A minibinder against a fungal Tat pathway signal sequence protein

A phenylalanine projects from a helix of the target, a Tat pathway signal sequence protein from leotiomyceta, and marks the hydrophobic end of the site that our 65-residue minibinder covers. All structures and effects described here are computed predictions, judged at the interface, rather than measurements.

Target sequence: MTTFEQHELFAAPPSAEADQAWGSLMPYGDGFINVNNSQALGLPPGIQSPEGELYDVSMFHQLHCLMRIRETLFITKFALNHTNAKKIDETLIEPSMRHIYHCFDYIRQALMCAGDLTLEWPKTEKNGRRFAVDGWGVSHQCRSWEAISDYMAQNRKQP

Starting binder: MEILTEEKAVEIMKKEGVSPETIEQFRKFVRQVSPEFQDKNAGSEDYQLFLRFLLRQYLSSLLRD

In silico complex, binder last:
Amino acid sequence: MTTFEQHELFAAPPSAEADQAWGSLMPYGDGFINVNNSQALGLPPGIQSPEGELYDVSMFHQLHCLMRIRETLFITKFALNHTNAKKIDETLIEPSMRHIYHCFDYIRQALMCAGDLTLEWPKTEKNGRRFAVDGWGVSHQCRSWEAISDYMAQNRKQP
Amino acid sequence: MEILTEEKAVEIMKKEGVSPETIEQFRKFVRQVSPEFQDKNAGSEDYQLFLRFLLRQYLSSLLRD
């Protein structure tokens, strides 16, 4: 049982310290693991390596994606403020930016709480190469969206 | 950690096998940053984060999408 609390570094704008904190979430191997019994698990072939077959753990792929989105937001803001265009007045977007940083921290905690350990395999490229993982076609055990929607409809605030 | 520069980032990308065409796109993006800012602020924290994050974007497509 973990209660979500705001974590100052993860909820902060990018900085050297914040980047270090976010980077520390990734284990050695960047979320890829060796699976010795992949055929017994019914998995398609993984990435071939000297130690066996490598698979990407979905939670770390998800964290990777969240980190890249956060970094892209910074890159875009920096570029807009430091090209030959007029500087954007941050007071016009500041309330939205504080909310966005909160959202990164909140979603990070949700991803870590869910702990999706589904194993992902490389896609087959047109030339037959199996190296990059995009996560598509991989089945997950999920709650029923229909059941969730029904629950929300049955329990909504009455007019 | 040592100061990251455009040239050092390009060296890293070459070592990791990024194509010359992609490296040229990286250079064009970096050079769109105002020359006045680059000259005066090469060691600033924000510029270092910009270069690190941009380099990371160009490297991350090698294994993950």

That phenylalanine is Phe78. The binder's third helix runs from it, over the target's Phe74 and Ile75, and past the acidic Asp19 and Glu71. The binder's tail then reaches a target pocket lined by Asp30, Phe32, Asp56, His61 and His64. Every substitution is in the binder, and each mutant is compared with the working design, the best so far.

The first mutant combines Phe37→Glu, at a loop residue touching the target's Phe78 and His82, with Leu63→Tyr, beside its Phe131. It is a better predicted binder and becomes the working design. Glu37 only grazes His82, while Tyr63 keeps Phe131 and a backbone bond to target Val133, and adds packing against Phe32 and a hydrogen bond to Asp30. The hydroxyl-bearing ring probably suits this aromatic and acidic rim, though either substitution could contribute.

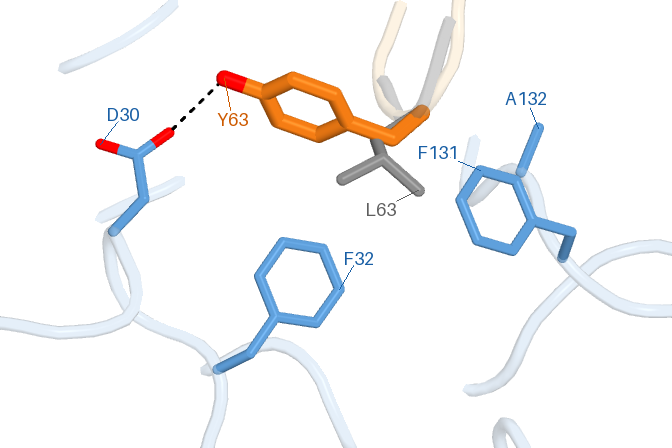
Leu63→Tyr, old side chain gray and new orange, with target Asp30, Phe32, Phe131 and Ala132 in blue. Only one of the repeated predictions is pictured each time, with dashes for its possible hydrogen bonds; the text goes by what most predictions agree on, which may be fewer bonds.

Phe53→Gln, Leu54→Val and Arg64→Phe come next. Phe53 lies among the target's Pro14, Asp19, Glu71, Phe74 and Ile75, Leu54 touches Ile75, and Arg64 forms salt bridges with Asp30 and Asp56. The set is predicted to diminish binding severely. No reliable complex emerges, plausibly because central packing and pocket charge pairing go together.

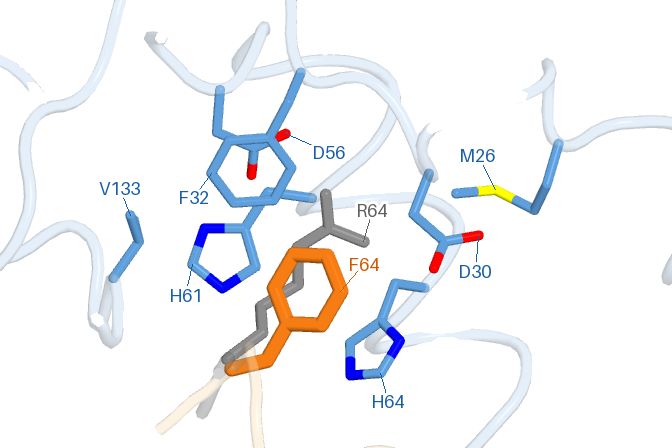
Arg64→Phe with target Asp30, Phe32, Asp56, His61 and His64.

Glu37→Gln and Leu62→Trp alter residues that brush the target, the former at His82 and the latter at Phe131 and Ala132. This is a poorer predicted binder. Gln37 rests against His82 and Trp62 finds no lasting partner, which does not explain the loss.

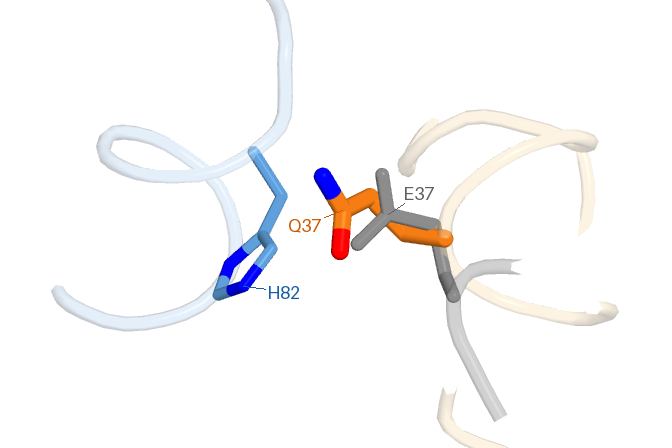
Glu37→Gln beside target His82.

In Glu36→Asp, Asp46→Glu and Tyr63→Ile, the old residues respectively lack a steady contact, touch target Phe74 and Phe78, and hydrogen-bond to target Asp30. The combination is predicted to be deleterious. The acids behave as before, and Ile63 keeps the aromatic packing but cannot bond to Asp30, the likeliest cost.

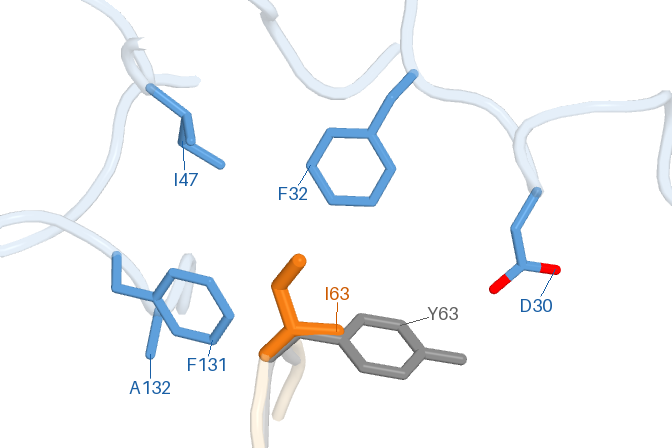
Tyr63→Ile with target Asp30, Phe32 and Phe131.

Phe53→His changes the central ring against target Phe74 and Ile75, and Arg56→Leu the side chain bridging target Asp19 and Glu71. Together they are predicted to destabilize the complex. The binder's placement becomes uncertain; I suspect both the smaller, more polar ring and the missing positive charge.

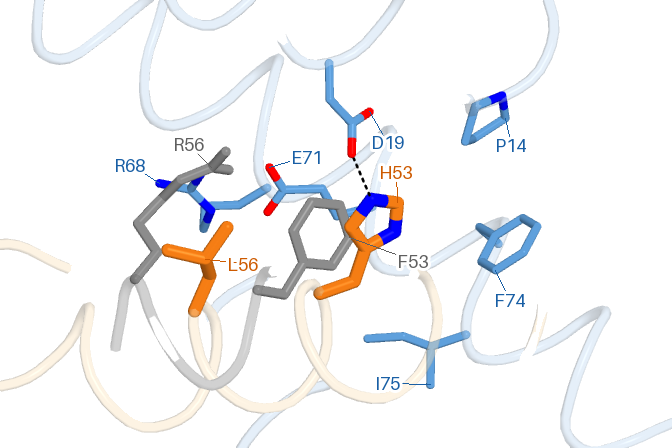
Phe53→His and Arg56→Leu with target Asp19, Glu71, Phe74 and Ile75.

Gln57→Leu is paired with Tyr63→Ile. Gln57 hydrogen-bonds to the target's Thr72 and Arg68 backbone, and Tyr63 to its Asp30. The pair is predicted to diminish binding. Those bonds all disappear and Leu57 makes only glancing contact, so either substitution could be responsible.

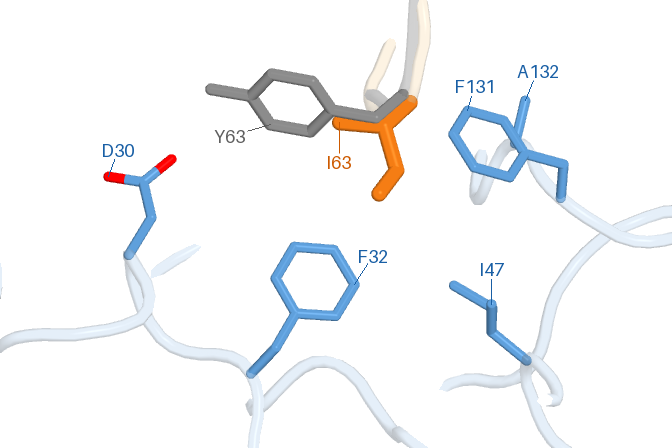
Tyr63→Ile near target Asp30, Phe32, Phe131 and Ala132.

Phe29→Ile, Val33→Leu and Phe50→Asp involve the hydrophobic end, where Phe29 touches target Ile75, Val33 touches Phe78, and Phe50 touches both. The result is a far poorer predicted binder, with no dependable pose. Pressing the Asp50 carboxylate against a nonpolar surface is probably the largest penalty.

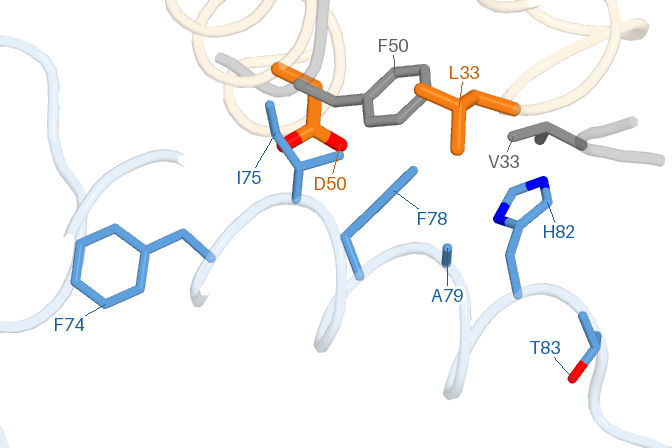
Val33→Leu and Phe50→Asp with target Phe74, Ile75, Phe78 and Ala79.

Another mutant carries Glu37→Asp near target His82, Phe53→Tyr in the niche between target Pro14 and Phe74, and Tyr63→Lys at the Asp30 contact. It is predicted to destabilize the complex. Tyr53 keeps its packing and bonds to Asp19, although binder Arg56 loses its salt bridge there. Asp37 leaves the interface, and Lys63 retains only Phe32, which looks the more serious loss.

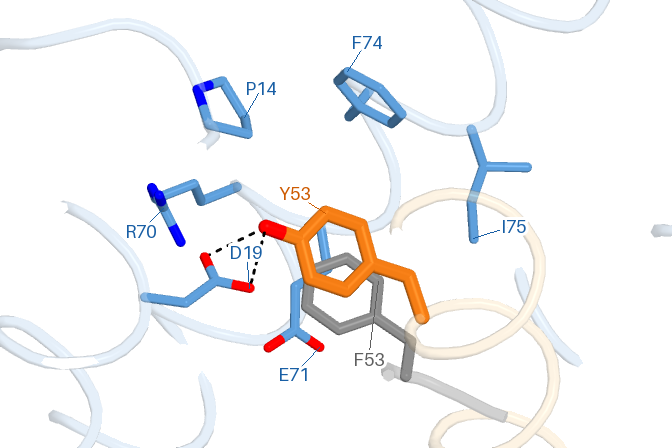
Phe53→Tyr with target Pro14, Asp19, Glu71, Phe74 and Ile75.

Glu45→Pro replaces a residue bonded to the backbone of target Ala16, and Phe53→Lys the ring against Phe74 and Ile75. They are predicted to be strongly deleterious. The binder cannot be placed with confidence, perhaps because lysine, despite the nearby acids, cannot supply a broad aromatic face.

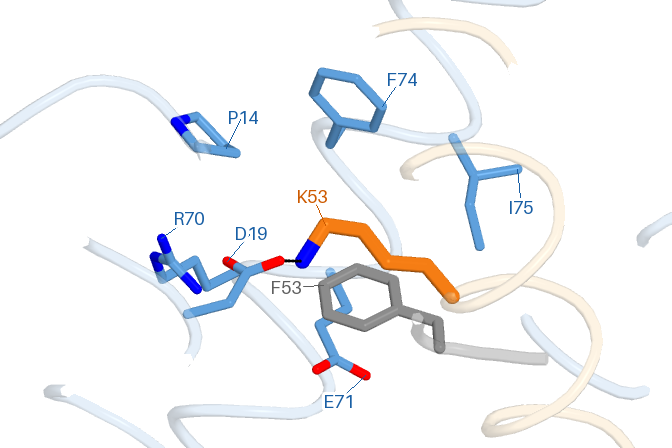
Phe53→Lys with target Pro14, Asp19, Glu71, Phe74 and Ile75.

Phe50→Leu, Phe53→Tyr and Arg64→Tyr span the interface, from contacts with target Ile75 and Phe78 to the pocket salt bridges. The set is predicted to be about neutral and is not kept. Leu50 preserves the packing, Tyr53 again bonds to Asp19 as Arg56 lets go, and Tyr64 occupies the pocket, bonding to target Asp56 and the Asp30 backbone. A large hydrogen-bond donor can apparently stand in for arginine here.

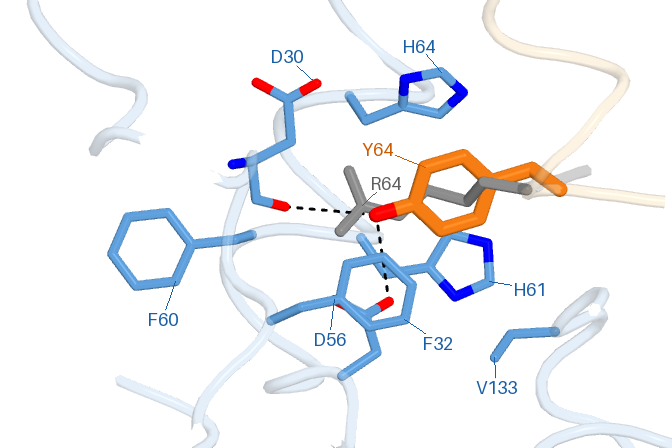
Arg64→Tyr with target Asp30, Phe32, Asp56, His61 and His64.

Arg56→Gly changes the partner of target Asp19 and Glu71, while Leu62→Glu changes a light contact with Phe131 and Ala132. Binding is predicted to diminish. There is no trustworthy pose, but glycine both removes the salt bridges and tends to loosen a helix.

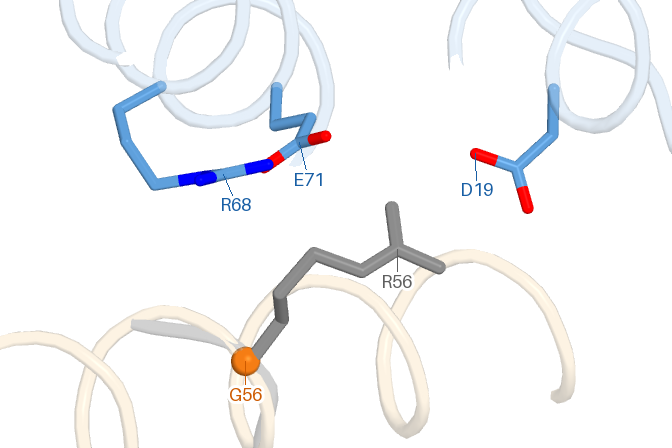
Arg56→Gly, laid onto the earlier design's pose, with target Asp19, Arg68 and Glu71.

Ser34→Ala alters a loop residue whose backbone bonds to that of target His82, and Tyr58→Leu a helix position without steady target contact. The pair is predicted to boost binding and is carried forward. Ala34 trades that bond for packing against Phe78. Extra nonpolar cover may help, though Leu58 could act through the binder's own fold.

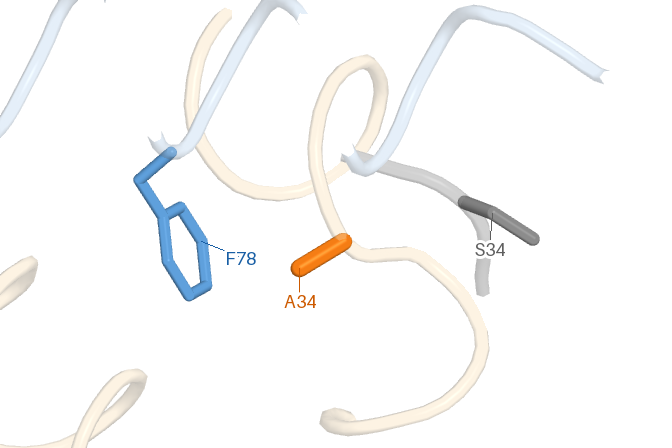
Ser34→Ala beside target Phe78, with the old binder laid onto the new pose.

Tyr63→Trp and Arg64→Leu change neighbours that both bond to target Asp30. This mutant is a poorer predicted binder. The tail slips by one residue: Leu62 takes the Phe131 site, Trp63 enters the pocket, and Leu64 moves to target Lys123 and Asp134. The new arrangement seemingly fails to repay the lost salt bridges.

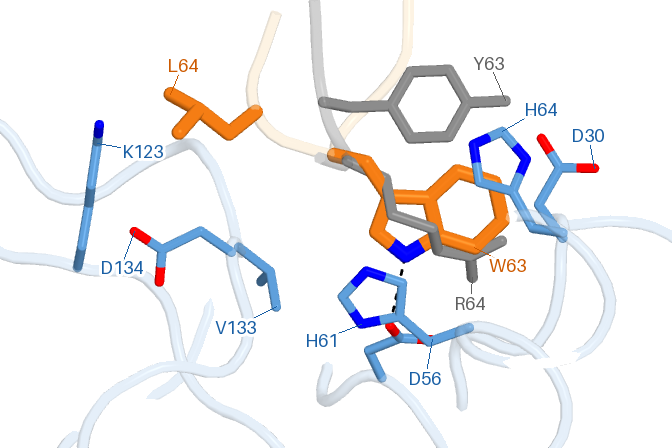
Tyr63→Trp and Arg64→Leu with target Asp30, Asp56, Lys123, Val133 and Asp134.

Leu55→Glu and Leu59→Ala, both off the interface, accompany Asp65→Tyr, where the aspartate pairs with target Lys123 but lies close to Asp134. They are predicted to stabilize the complex and join the working design. Tyr65 retains a backbone bond to Val133, packs against Asp134 and bonds through its backbone to His61. Relief of charge repulsion may outweigh the lost salt bridge, though the other substitutions may matter too.

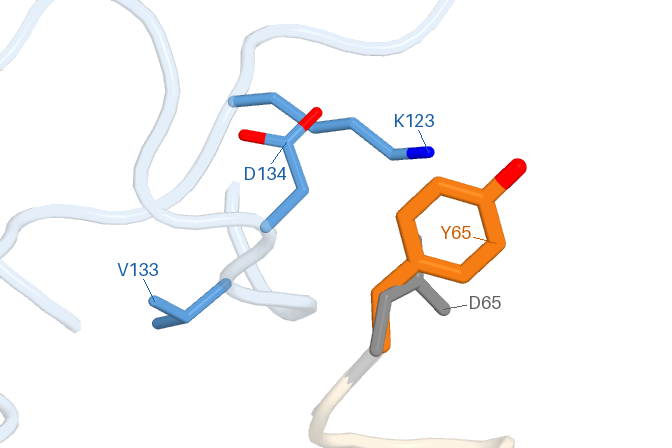
Asp65→Tyr with target Lys123, Val133 and Asp134.

Phe53→Gly, Arg64→Pro and Tyr65→Val replace the ring on target Phe74, the pocket residue and the contact with Asp134. They are predicted to destabilize the complex greatly. No convincing pose remains, as one might expect when two large side chains vacate their sites and proline constrains the tail.

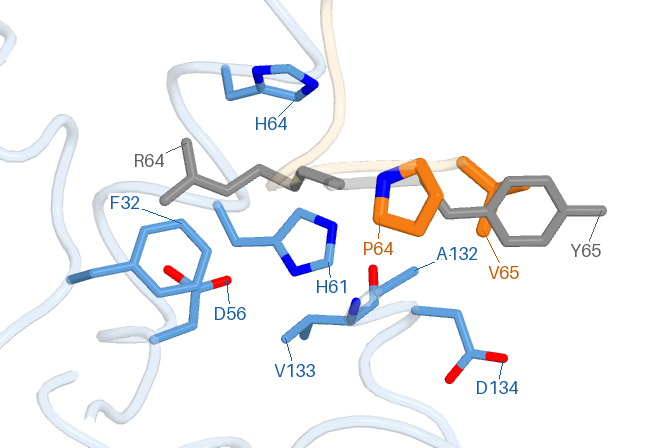
Arg64→Pro and Tyr65→Val, laid onto the earlier design's pose, with target Asp56, His61, Val133 and Asp134.

Phe50→Ile, Gln57→Met and Arg64→Asn affect contacts with the target's Ile75 and Phe78, its Arg68 and Thr72, and its pocket acids, respectively. This is a much poorer predicted binder. Ile50 still packs and Met57 skims Thr72, but Asn64 leaves the pocket for Ala132 and Val133, and binder Tyr63 loses Asp30, Phe131 and Val133. Asparagine is probably too short to hold the tail in register.

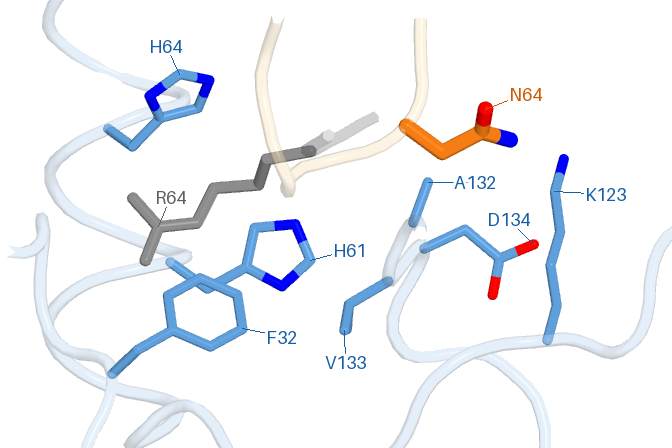
Arg64→Asn with target Phe32, His61, His64, Ala132 and Val133.

Asp46→Glu, Tyr63→Ile and Tyr65→Asp change residues touching target Phe74 and Phe78, Asp30, and Asp134, respectively. The combination is predicted to be deleterious. Glu46 loses Phe74, Ile63 lacks the Asp30 bond, and Asp65 regains Lys123 along with the like charge beside Asp134. Each could contribute.

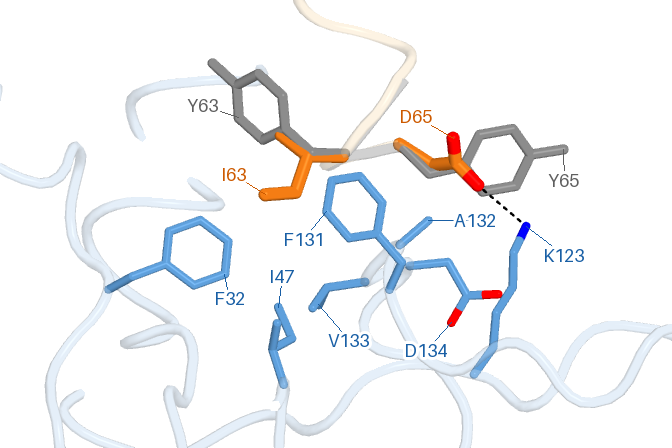
Tyr65→Asp and Tyr63→Ile with target Phe32, Lys123, Phe131 and Asp134.

Val33→Phe enlarges a residue against target Phe78, Ala79 and Thr83, and Leu49→Ile reshapes one against Pro14, Ser15 and Phe74. They are predicted to diminish binding. Ile49 keeps its partners and Phe33 adds His82, but binder Ala34 comes off Phe78. Crowding is possible, though the contacts give no clear answer.

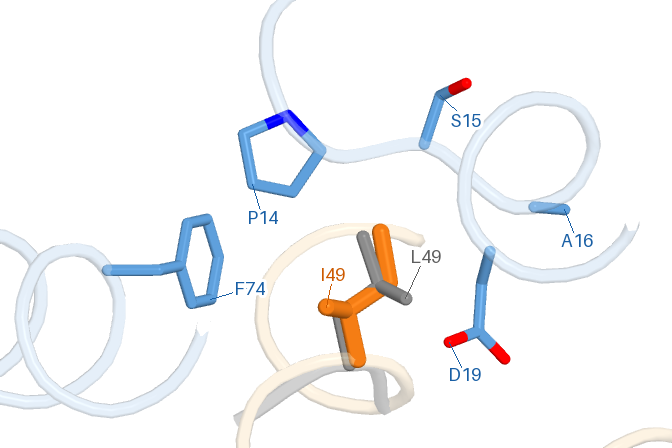
Leu49→Ile with target Pro14, Ser15 and Phe74.

Gln32→Glu and Ala42→Pro, at binder positions without steady target contact, come with Gln57→Leu, at the residue bonded to target Arg68 and Thr72. The set is predicted to be beneficial and is kept. Leu57 rests on Arg68 without hydrogen bonds, Glu32 grazes Thr83, and binder Phe29 regains Ile75. Pro42 stays clear of the target and may stiffen its loop, but the contacts hardly explain the gain. The result does cast suspicion on Ile63 in the earlier Leu57 mutant.

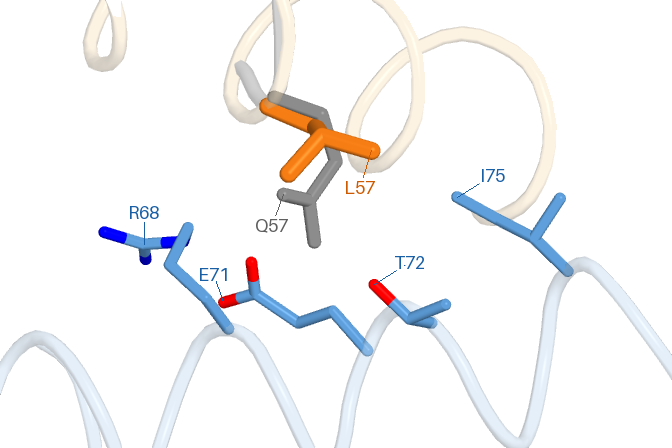
Gln57→Leu with target Arg68, Glu71, Thr72 and Ile75.

This is the best design overall, a far better predicted binder than the start, with a confidently modelled interface. It carries Gln32→Glu, Ser34→Ala, Phe37→Glu, Ala42→Pro, Leu55→Glu, Gln57→Leu, Tyr58→Leu, Leu59→Ala, Leu63→Tyr and Asp65→Tyr.

Final binder: MEILTEEKAVEIMKKEGVSPETIEQFRKFVREVAPEEQDKNPGSEDYQLFLRFLERLLASSLYRY

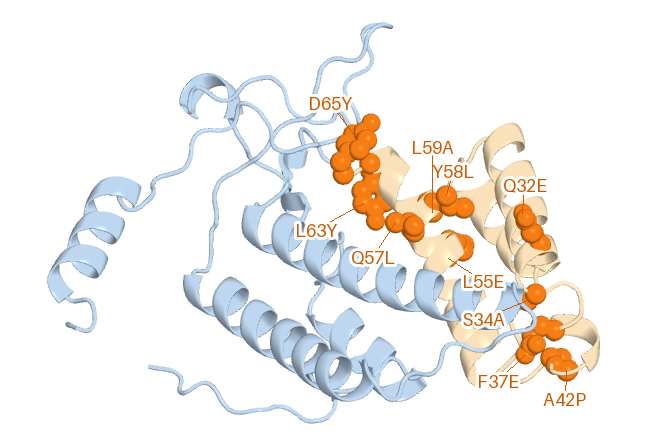
The final complex, target pale blue and binder pale orange, with side chains that differ from the start as orange spheres.

Because the substitutions come in groups, the preferences at single positions are inferences. The predictions favor nonpolar cover for the target's Ile75 and Phe78, from binder Phe29, Phe50 and Leu54 and the compact Val33 and Ala34. In the middle they favor phenylalanine at binder position 53, with tyrosine apparently tolerated, and arginine at 56 facing target Asp19 and Glu71. In the tail they favor tyrosine at 63 for packing and the Asp30 bond, a long donor at 64, arginine or possibly tyrosine, to fill the acidic pocket, and tyrosine over aspartate at 65, with the backbone paired to target Val133. They disfavor a charge at 50, small or strongly polar residues at 53, loss of the positive charge at 56, and tail substitutions that give up the Asp30 bond or shift the register.